An arginine at the tip of a short helix stood out at this site, ringed by acidic and polar side chains of the starting binder. It belonged to the target, a DUF6471 domain-containing protein from Alcaligenaceae, and the binder was an 87-residue helical miniprotein. All structures and outcomes here were computed rather than measured, with each effect judged by how a model rated the interface.

Target sequence: MTHALKPAPLRQSEAREEFEICAEQVLVREMKRRKVTYAELSARLATLGIRESAGSLNRKVNRRRFQAGFLLACLKALGVETLNIRDLEVSPAGREARLAREALAAQRLVMRRREPRRRKTEE

Starting binder: MSSEELLAELAFFAKLMKMLIRYIAALKKRYDKAVNDLEDIIKSDDGDKEDLREQISYVKEIYSKIKEASADVAELMEFYEIVKKEQ

A model of the two together, with the target as the first chain:
């Protein structure tokens, strides 16, 4: 008997979380590509009228649940002109754990049938 | 169930446990960082009340995820032992 991991429909909170992870990864990737530190990003945001320290920026990005306005301001400050939505990876880092937990949920049903019983049900 | 089928099933559970253990390890690293950042906010003029509130919520969220994933690993271990006894 072979077991295969099968994707299940995402719960609403899980789907939103995966895109939030994606948004964090986009910011970090664009910063790395452009060699922009949080200190430099802080300075650039100040020219847009946004006061955020390097530490505050780092923490806000790491928490992942930032607003769309913050995301757009950071992308503008980084000089990002386009973002190809089709090419965005939805949370490859988190997908493995989700698949494992979904497989576990399926196995709970299988294992219930396998547990010993005091007597057989009528045939 | 054949011996081959039981061994495959045990390997499947072990694979799922390994996936979750890697996830937990990553969460623990994020947790440690988040706690250090929380301490930095408290020690400095760097953040404000909203920054602190959000950081506390984030620390709690990571902890909850670690607890949930750890319970999942324990459940997989229980399933593993059930199948192993059928050999």
């Amino acid at each position: 008997m072979t077991h295969a991991l099968k994707p299940a429909p995402l719960r609403q909170s899980e789907a939103r979380e995966e895109f939030e992870i994606c948004a964090e990864q986009v910011l970090v990737r664009e910063m790395k590509r452009r060699k922009v530190t949080y200190a430099e990003l802080s300075a650039r945001l100040a020219t847009l009228g946004i006061r955020e320290s390097a530490g505050s920026l780092n923490r806000k990005v790491n928490r992942r649940r930032f607003q769309a306005g913050f995301l757009l301001a950071c992308l503008k400050a980084l000089g990002v002109e386009t973002l190809n939505i089709r090419d965005l990876e939805v949370s490859p880092a988190g997908r493995e754990a989700r698949l494992a937990r979904e497989a576990l949920a399926a196995q709970r049903l299988v294992m219930r049938r396998r547990e010993p019983r005091r007597r057989k049900t009528e045939e | 169930m054949s011996s081959e089928e039981l061994l495959a099933e045990l390997a499947f559970f072990a694979k799922l446990m390994k996936m979750l253990i890697r996830y937990i390890a990553a969460l623990k690293k994020r947790y440690d960082k988040a706690v250090n950042d929380l301490e930095d906010i408290i020690k400095s003029d760097d953040g404000d009340k909203e920054d602190l509130r959000e950081q506390i919520s984030y620390v709690k969220e990571i902890y909850s995820k670690i607890k949930e994933a750890s319970a999942d690993v324990a459940e997989l271990m229980e399933f593993y032992e059930i199948v192993k006894k059928e050999q």

That arginine, Arg63, formed a basic patch with the target's Arg59, Arg64 and Arg65. Both binder helices also lay along a long target helix, from Glu96 to Arg114.

## Mutant 1: position 20

L20F ranked level with the starting sequence, which remained the working design. In the binder's first helix, Leu20 had rested on the target's Ala97, Ala100 and Arg101. The ring reached Leu104 but left Ala97, apparently trading one nonpolar contact for another.

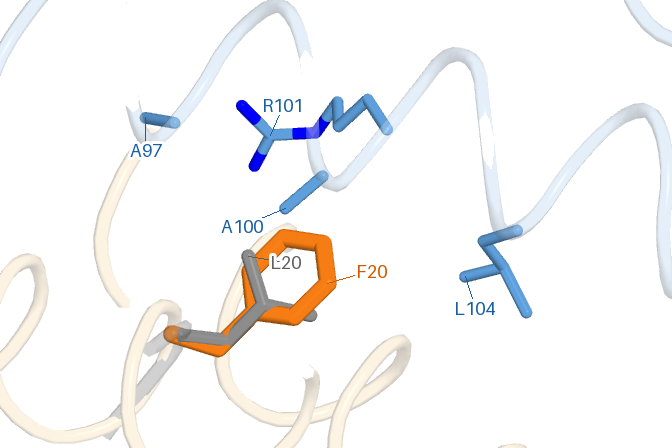
L20F beside target Ala97, Ala100, Arg101 and Leu104, with the old side chain gray, the new one orange and target residues blue. The close-ups each come from a single predicted structure, whose polar contacts are dashed; the text counts only contacts that most of the models share.

## Mutant 2: position 61

Computed binding held steady with E61F, which was not kept. Glu61, in the binder's second helix, had formed a salt bridge with the target's Arg65 while sitting near its like-charged Glu17. Phenylalanine simply lay against Arg65, so the lost attraction and the relieved repulsion may have cancelled.

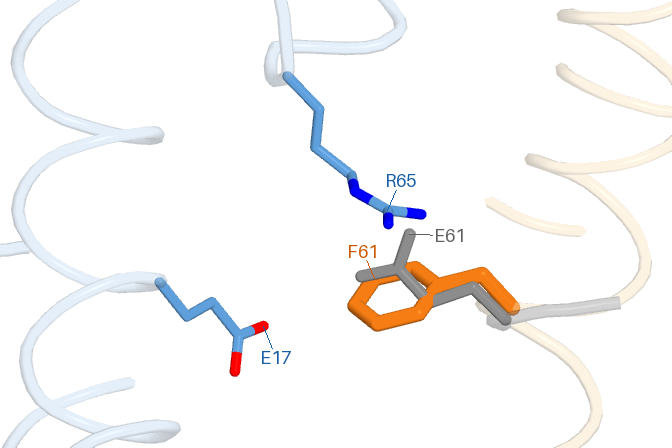
E61F with target Glu17 and Arg65.

## Mutant 3: positions 8, 9 and 41

A8K/E9A/I41A ranked worse and was dropped. Binder position 8 made no lasting contact as either residue, Ala9 gave up the salt bridge to the target's Arg114, and Ala41 still touched its Arg59. The binder's Gln55 also lost a hydrogen bond to Arg63. No single substitution could be blamed.

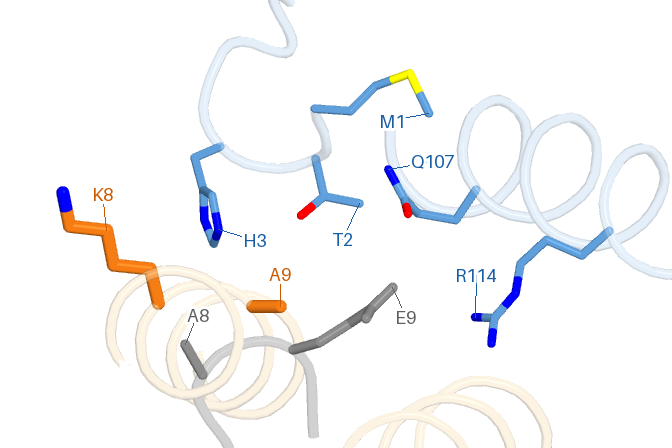
E9A and A8K with target Met1, Thr2, His3, Gln107 and Arg114.

## Mutant 4: position 61

E61R was predicted to improve binding and entered the working design. Arginine removed the repulsion with the target's Glu17, lay against its Arg65 despite their shared charge, and hydrogen-bonded to the backbone of Arg63. Phenylalanine had also removed that repulsion without benefit, so arginine's reach and ability to donate hydrogen bonds probably mattered.

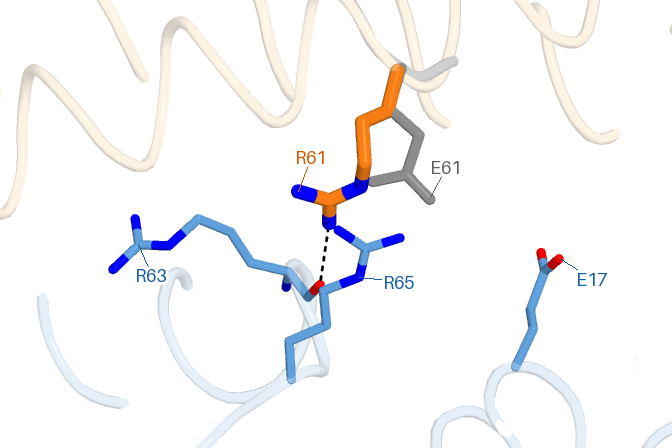
E61R with target Glu17, Arg63 and Arg65.

## Mutant 5: positions 41, 54 and 79

I41L/E54D/F79N left the ranking essentially unchanged and was set aside. Leu41 stayed on the target's Arg59, while the shorter Asp54 touched Arg63 without a salt bridge. Phe79, in the second helix, had covered the target's Leu104, Gln107, Arg108 and Met111, and asparagine retained only Met111. The contacts did not explain why these losses cost so little.

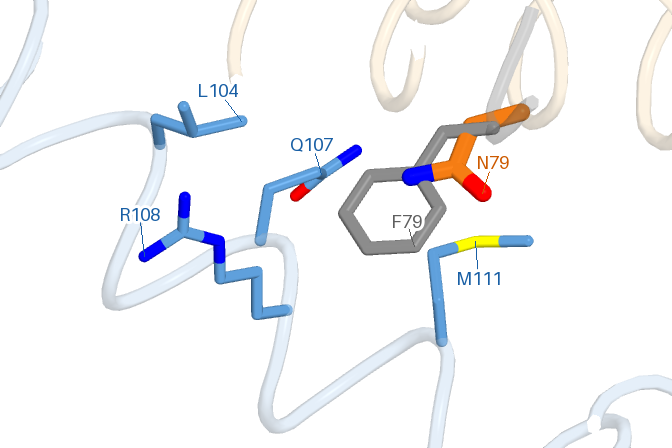
F79N with target Leu104, Gln107, Arg108 and Met111.

## Mutant 6: position 20

With Arg61 in place, L20F made no appreciable difference to predicted binding, and leucine stayed. The ring kept the target's Ala100 and exchanged Ala97 for Arg101 and Leu104. As in mutant 1, the binder's Glu9 gained a hydrogen bond to the target's Gln107 while its Phe12 lost touch with that residue.

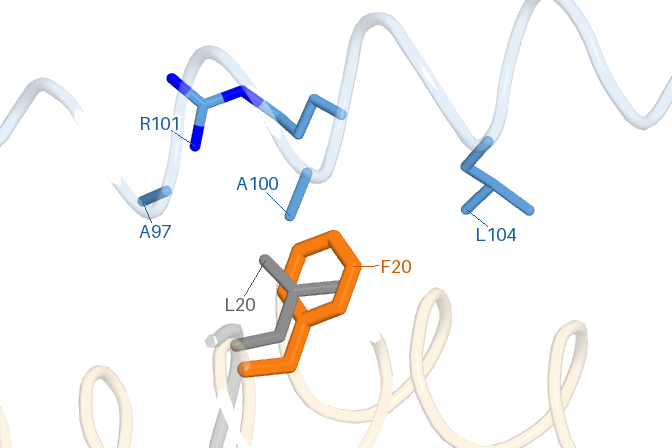
L20F with target Ala97, Ala100, Arg101 and Leu104.

## Mutant 7: position 33

K33N ranked alongside the working design and was not adopted. Lys33, in the first helix, had only grazed the target's Asn58 and Asn62, and the shorter asparagine made no lasting contact. There was probably little to lose.

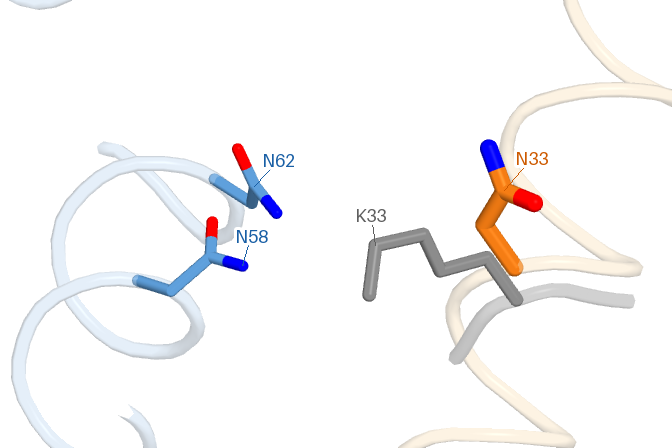
K33N with target Asn58 and Asn62.

## Mutant 8: position 12

F12N was predicted to bind about as tightly as the working design, which stood. The first-helix ring had leaned on the target's His3, Leu5 and Gln107, whereas asparagine engaged none of them. This packing, partly against the target's N-terminus, seemed dispensable.

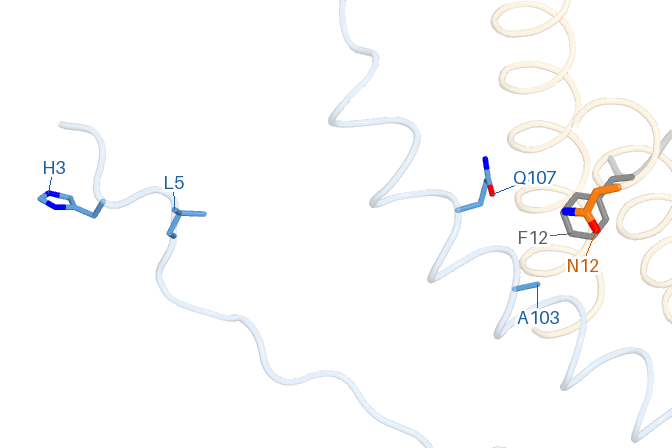
F12N with target His3, Leu5, Ala103 and Gln107.

## Mutant 9: positions 58, 61 and 82

Computed binding went down with Y58H/R61K/I82L, and it was discarded. The binder's Tyr58 had lain across the target's Asn62 and Arg63 and hydrogen-bonded to the Asn62 backbone, but histidine kept only the Arg63 contact. Lys61 retained the positive charge without the bond to the Arg63 backbone. Leu82 added the target's Glu115 to its Met111 contact.

The binder's Arg30 also lost its salt bridge to the target's Glu24. Weaker anchoring around the basic patch was a plausible cause, though no substitution was isolated.

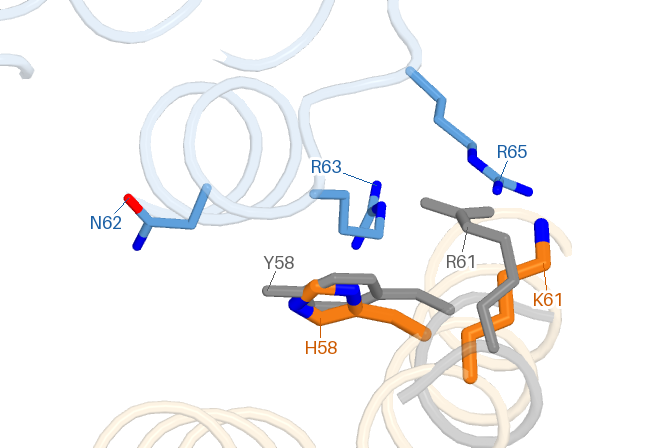
Y58H and R61K with target Asn62, Arg63 and Arg65.

## Mutant 10: positions 20, 30 and 85

L20F/R30W/K85F was predicted to impair binding and went no further. Arg30, in the first helix, had paired with the target's Glu24 and bonded to its Asn62 backbone, whereas tryptophan merely brushed Arg64. Phe20 shifted toward Leu104 as before, and binder position 85 stayed clear of the target.

Since L20F alone was neutral, R30W was the likeliest cause. However, the binder's Asp72 also lost a salt bridge to the target's Arg108.

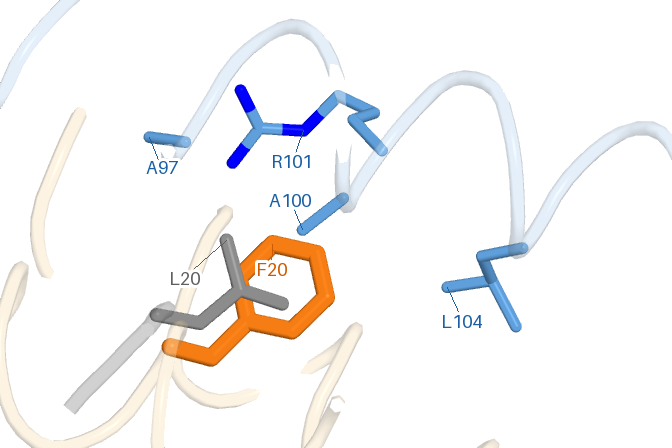
L20F with target Ala97, Ala100, Arg101 and Leu104.

## Mutant 11: position 82

I82V ranked neither higher nor lower, so isoleucine was retained. Near the end of the second helix, valine preserved the contact with the target's Met111 and added Glu115. A smaller nonpolar side chain appeared to suffice.

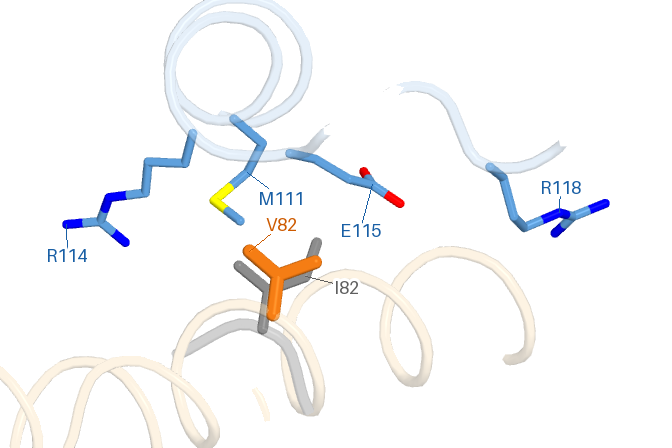
I82V with target Met111, Arg114, Glu115 and Arg118.

## Mutant 12: position 9

Predicted binding was much the same with E9L, and the working design stayed as it was. Leucine gave up the salt bridge to the target's Arg114 and only skimmed that residue and Gln107. The bridge therefore seemed optional, and its loss alone was an unlikely explanation for mutant 3.

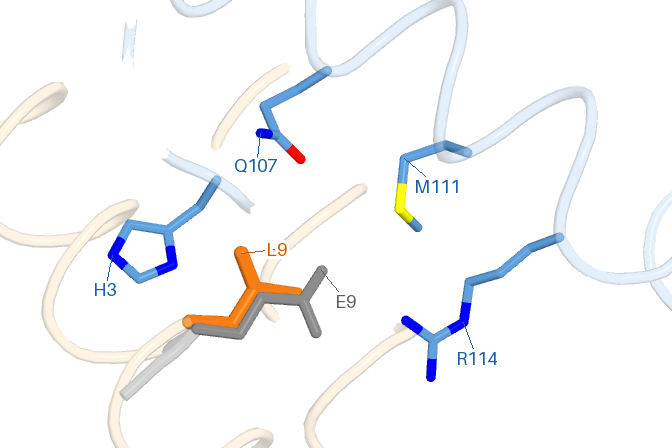
E9L with target His3, Gln107, Met111 and Arg114.

## Mutant 13: positions 12, 58 and 75

F12L/Y58D/E75W ranked lower and was not carried forward. Leu12 made no lasting contact, and Asp58 touched the target's Arg63 but lost tyrosine's hold on Asn62. In the second helix, Trp75 spread over the target's Leu104, Gln107, Arg108 and Met111, at the cost of glutamate's salt bridge to Arg108.

The binder shifted on the target, and its Arg30 lost the bonds to Glu24 and Asn62. Given the neutral F12N, positions 58 and 75 were the stronger suspects.

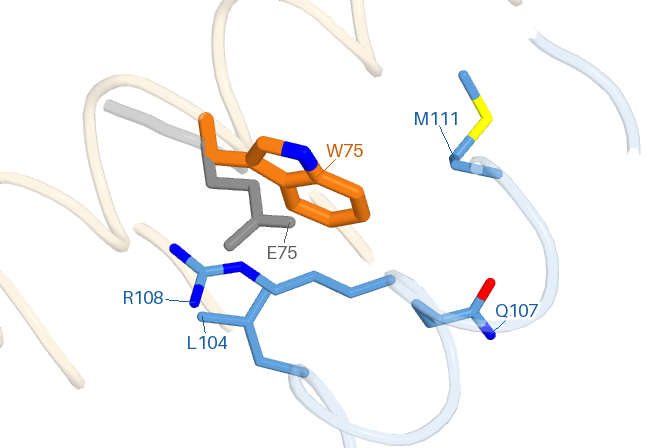
E75W with target Leu104, Gln107, Arg108 and Met111.

## Mutant 14: positions 37, 39 and 41

D37L/E39A/I41A was predicted to bind more tightly and became the working design. Late in the first helix, Asp37 had touched the target's Arg59 without forming a salt bridge, and leucine extended that contact to Asn58 and Asn62. Position 39 stayed off the interface, while Ala41 remained on Arg59.

The binder's Asp51 and Gln55 now also pressed against Arg59, and the Asp51 backbone bonded to Arg63, although Arg61 lost its bond to the Arg63 backbone. Leucine's broader packing was a plausible source of the gain, but it was never tested alone.

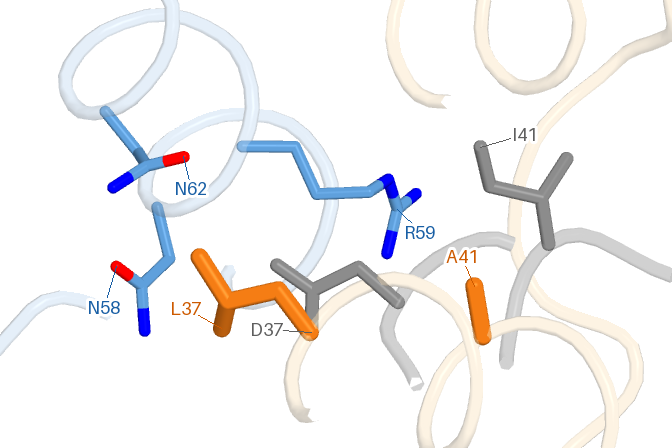
D37L and I41A with target Asn58, Arg59 and Asn62.

## Mutant 15: positions 1, 20 and 83

M1P/L20F/V83T ranked on a par with the working design and was not taken up. Proline removed the contact between the binder's N-terminus and the target's Arg114, and Phe20 repeated its move from Ala97 toward Leu104. Thr83 exchanged valine's packing on Met111 for a hydrogen bond to Arg114. These trades may have offset one another.

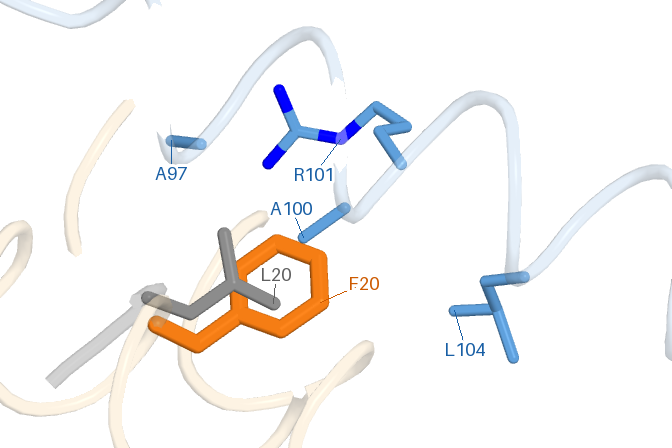
L20F with target Ala97, Ala100, Arg101 and Leu104.

## Mutant 16: positions 37, 54 and 83

With L37V/E54M/V83L, computed binding went down, so the working design was unchanged. The shorter Val37 kept the target's Arg59 but no longer reached Asn58 or Asn62. Met54 lay on Arg63 without a salt bridge, and Leu83 made only glancing contact with Met111 and Arg114.

Mutant 5 had tolerated losing the same salt bridge, which pointed tentatively to position 37 or 83.

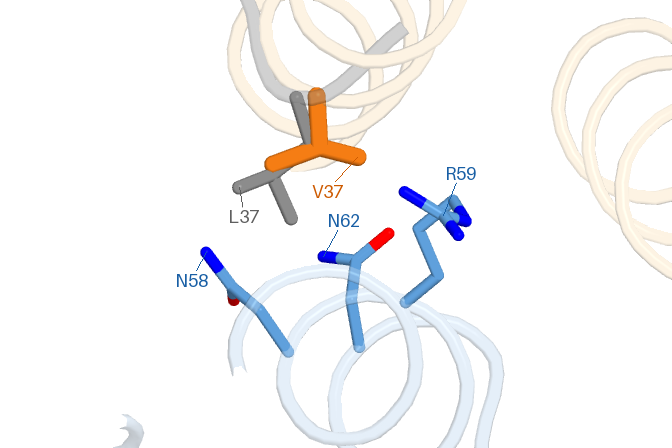
L37V with target Asn58, Arg59 and Asn62.

## The resulting design

The best design was mutant 14, carrying D37L/E39A/I41A/E61R. It ranked far better than the start, and its interface was predicted with confidence.

Final binder: MSSEELLAELAFFAKLMKMLIRYIAALKKRYDKAVNLLADAIKSDDGDKEDLREQISYVKRIYSKIKEASADVAELMEFYEIVKKEQ

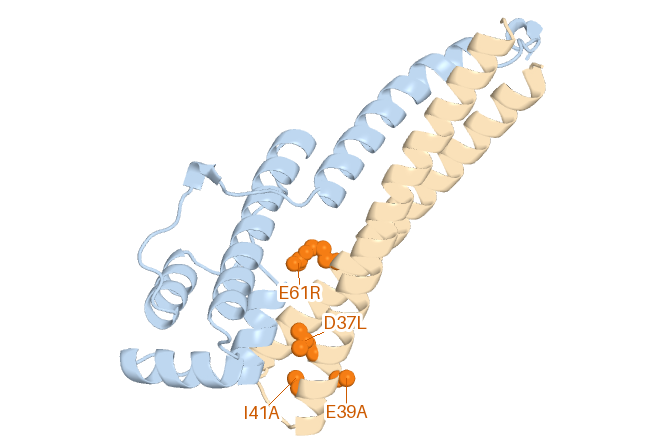
The final complex, with the target pale blue, the binder pale orange and side chains that differ from the start as orange spheres.

## What the target wanted

The predictions favored close packing and hydrogen bonding around the target's Asn58, Arg59, Asn62 and Arg63, where both gains arose. They favored arginine at binder position 61, the only substitution to help on its own, and leucine at 37 together with alanines at 39 and 41. The binder's Arg30 and Tyr58 looked worth keeping for their bonds to the Asn62 backbone, though each was replaced only in combinations. Its acidic Asp46, Asp51 and Glu54 paired with the patch's arginines.

Along the long target helix, the binder's Leu16, Met19 and Leu20 covered the alanine-rich face, while its Phe13, Leu76 and Phe79 covered the stretch from Leu104 to Met111. Binder Arg22, Asp72, Glu75 and Glu86 supplied complementary charges. Many of these were never varied, so their importance was inferred from contacts alone. Positions 9, 12, 20, 33 and 82 tolerated the single substitutions tried but gained nothing.

The predictions argued against combinations that shortened Leu37, replaced Tyr58 with a smaller residue, or put tryptophan in place of the salt-bridging Arg30 or Glu75.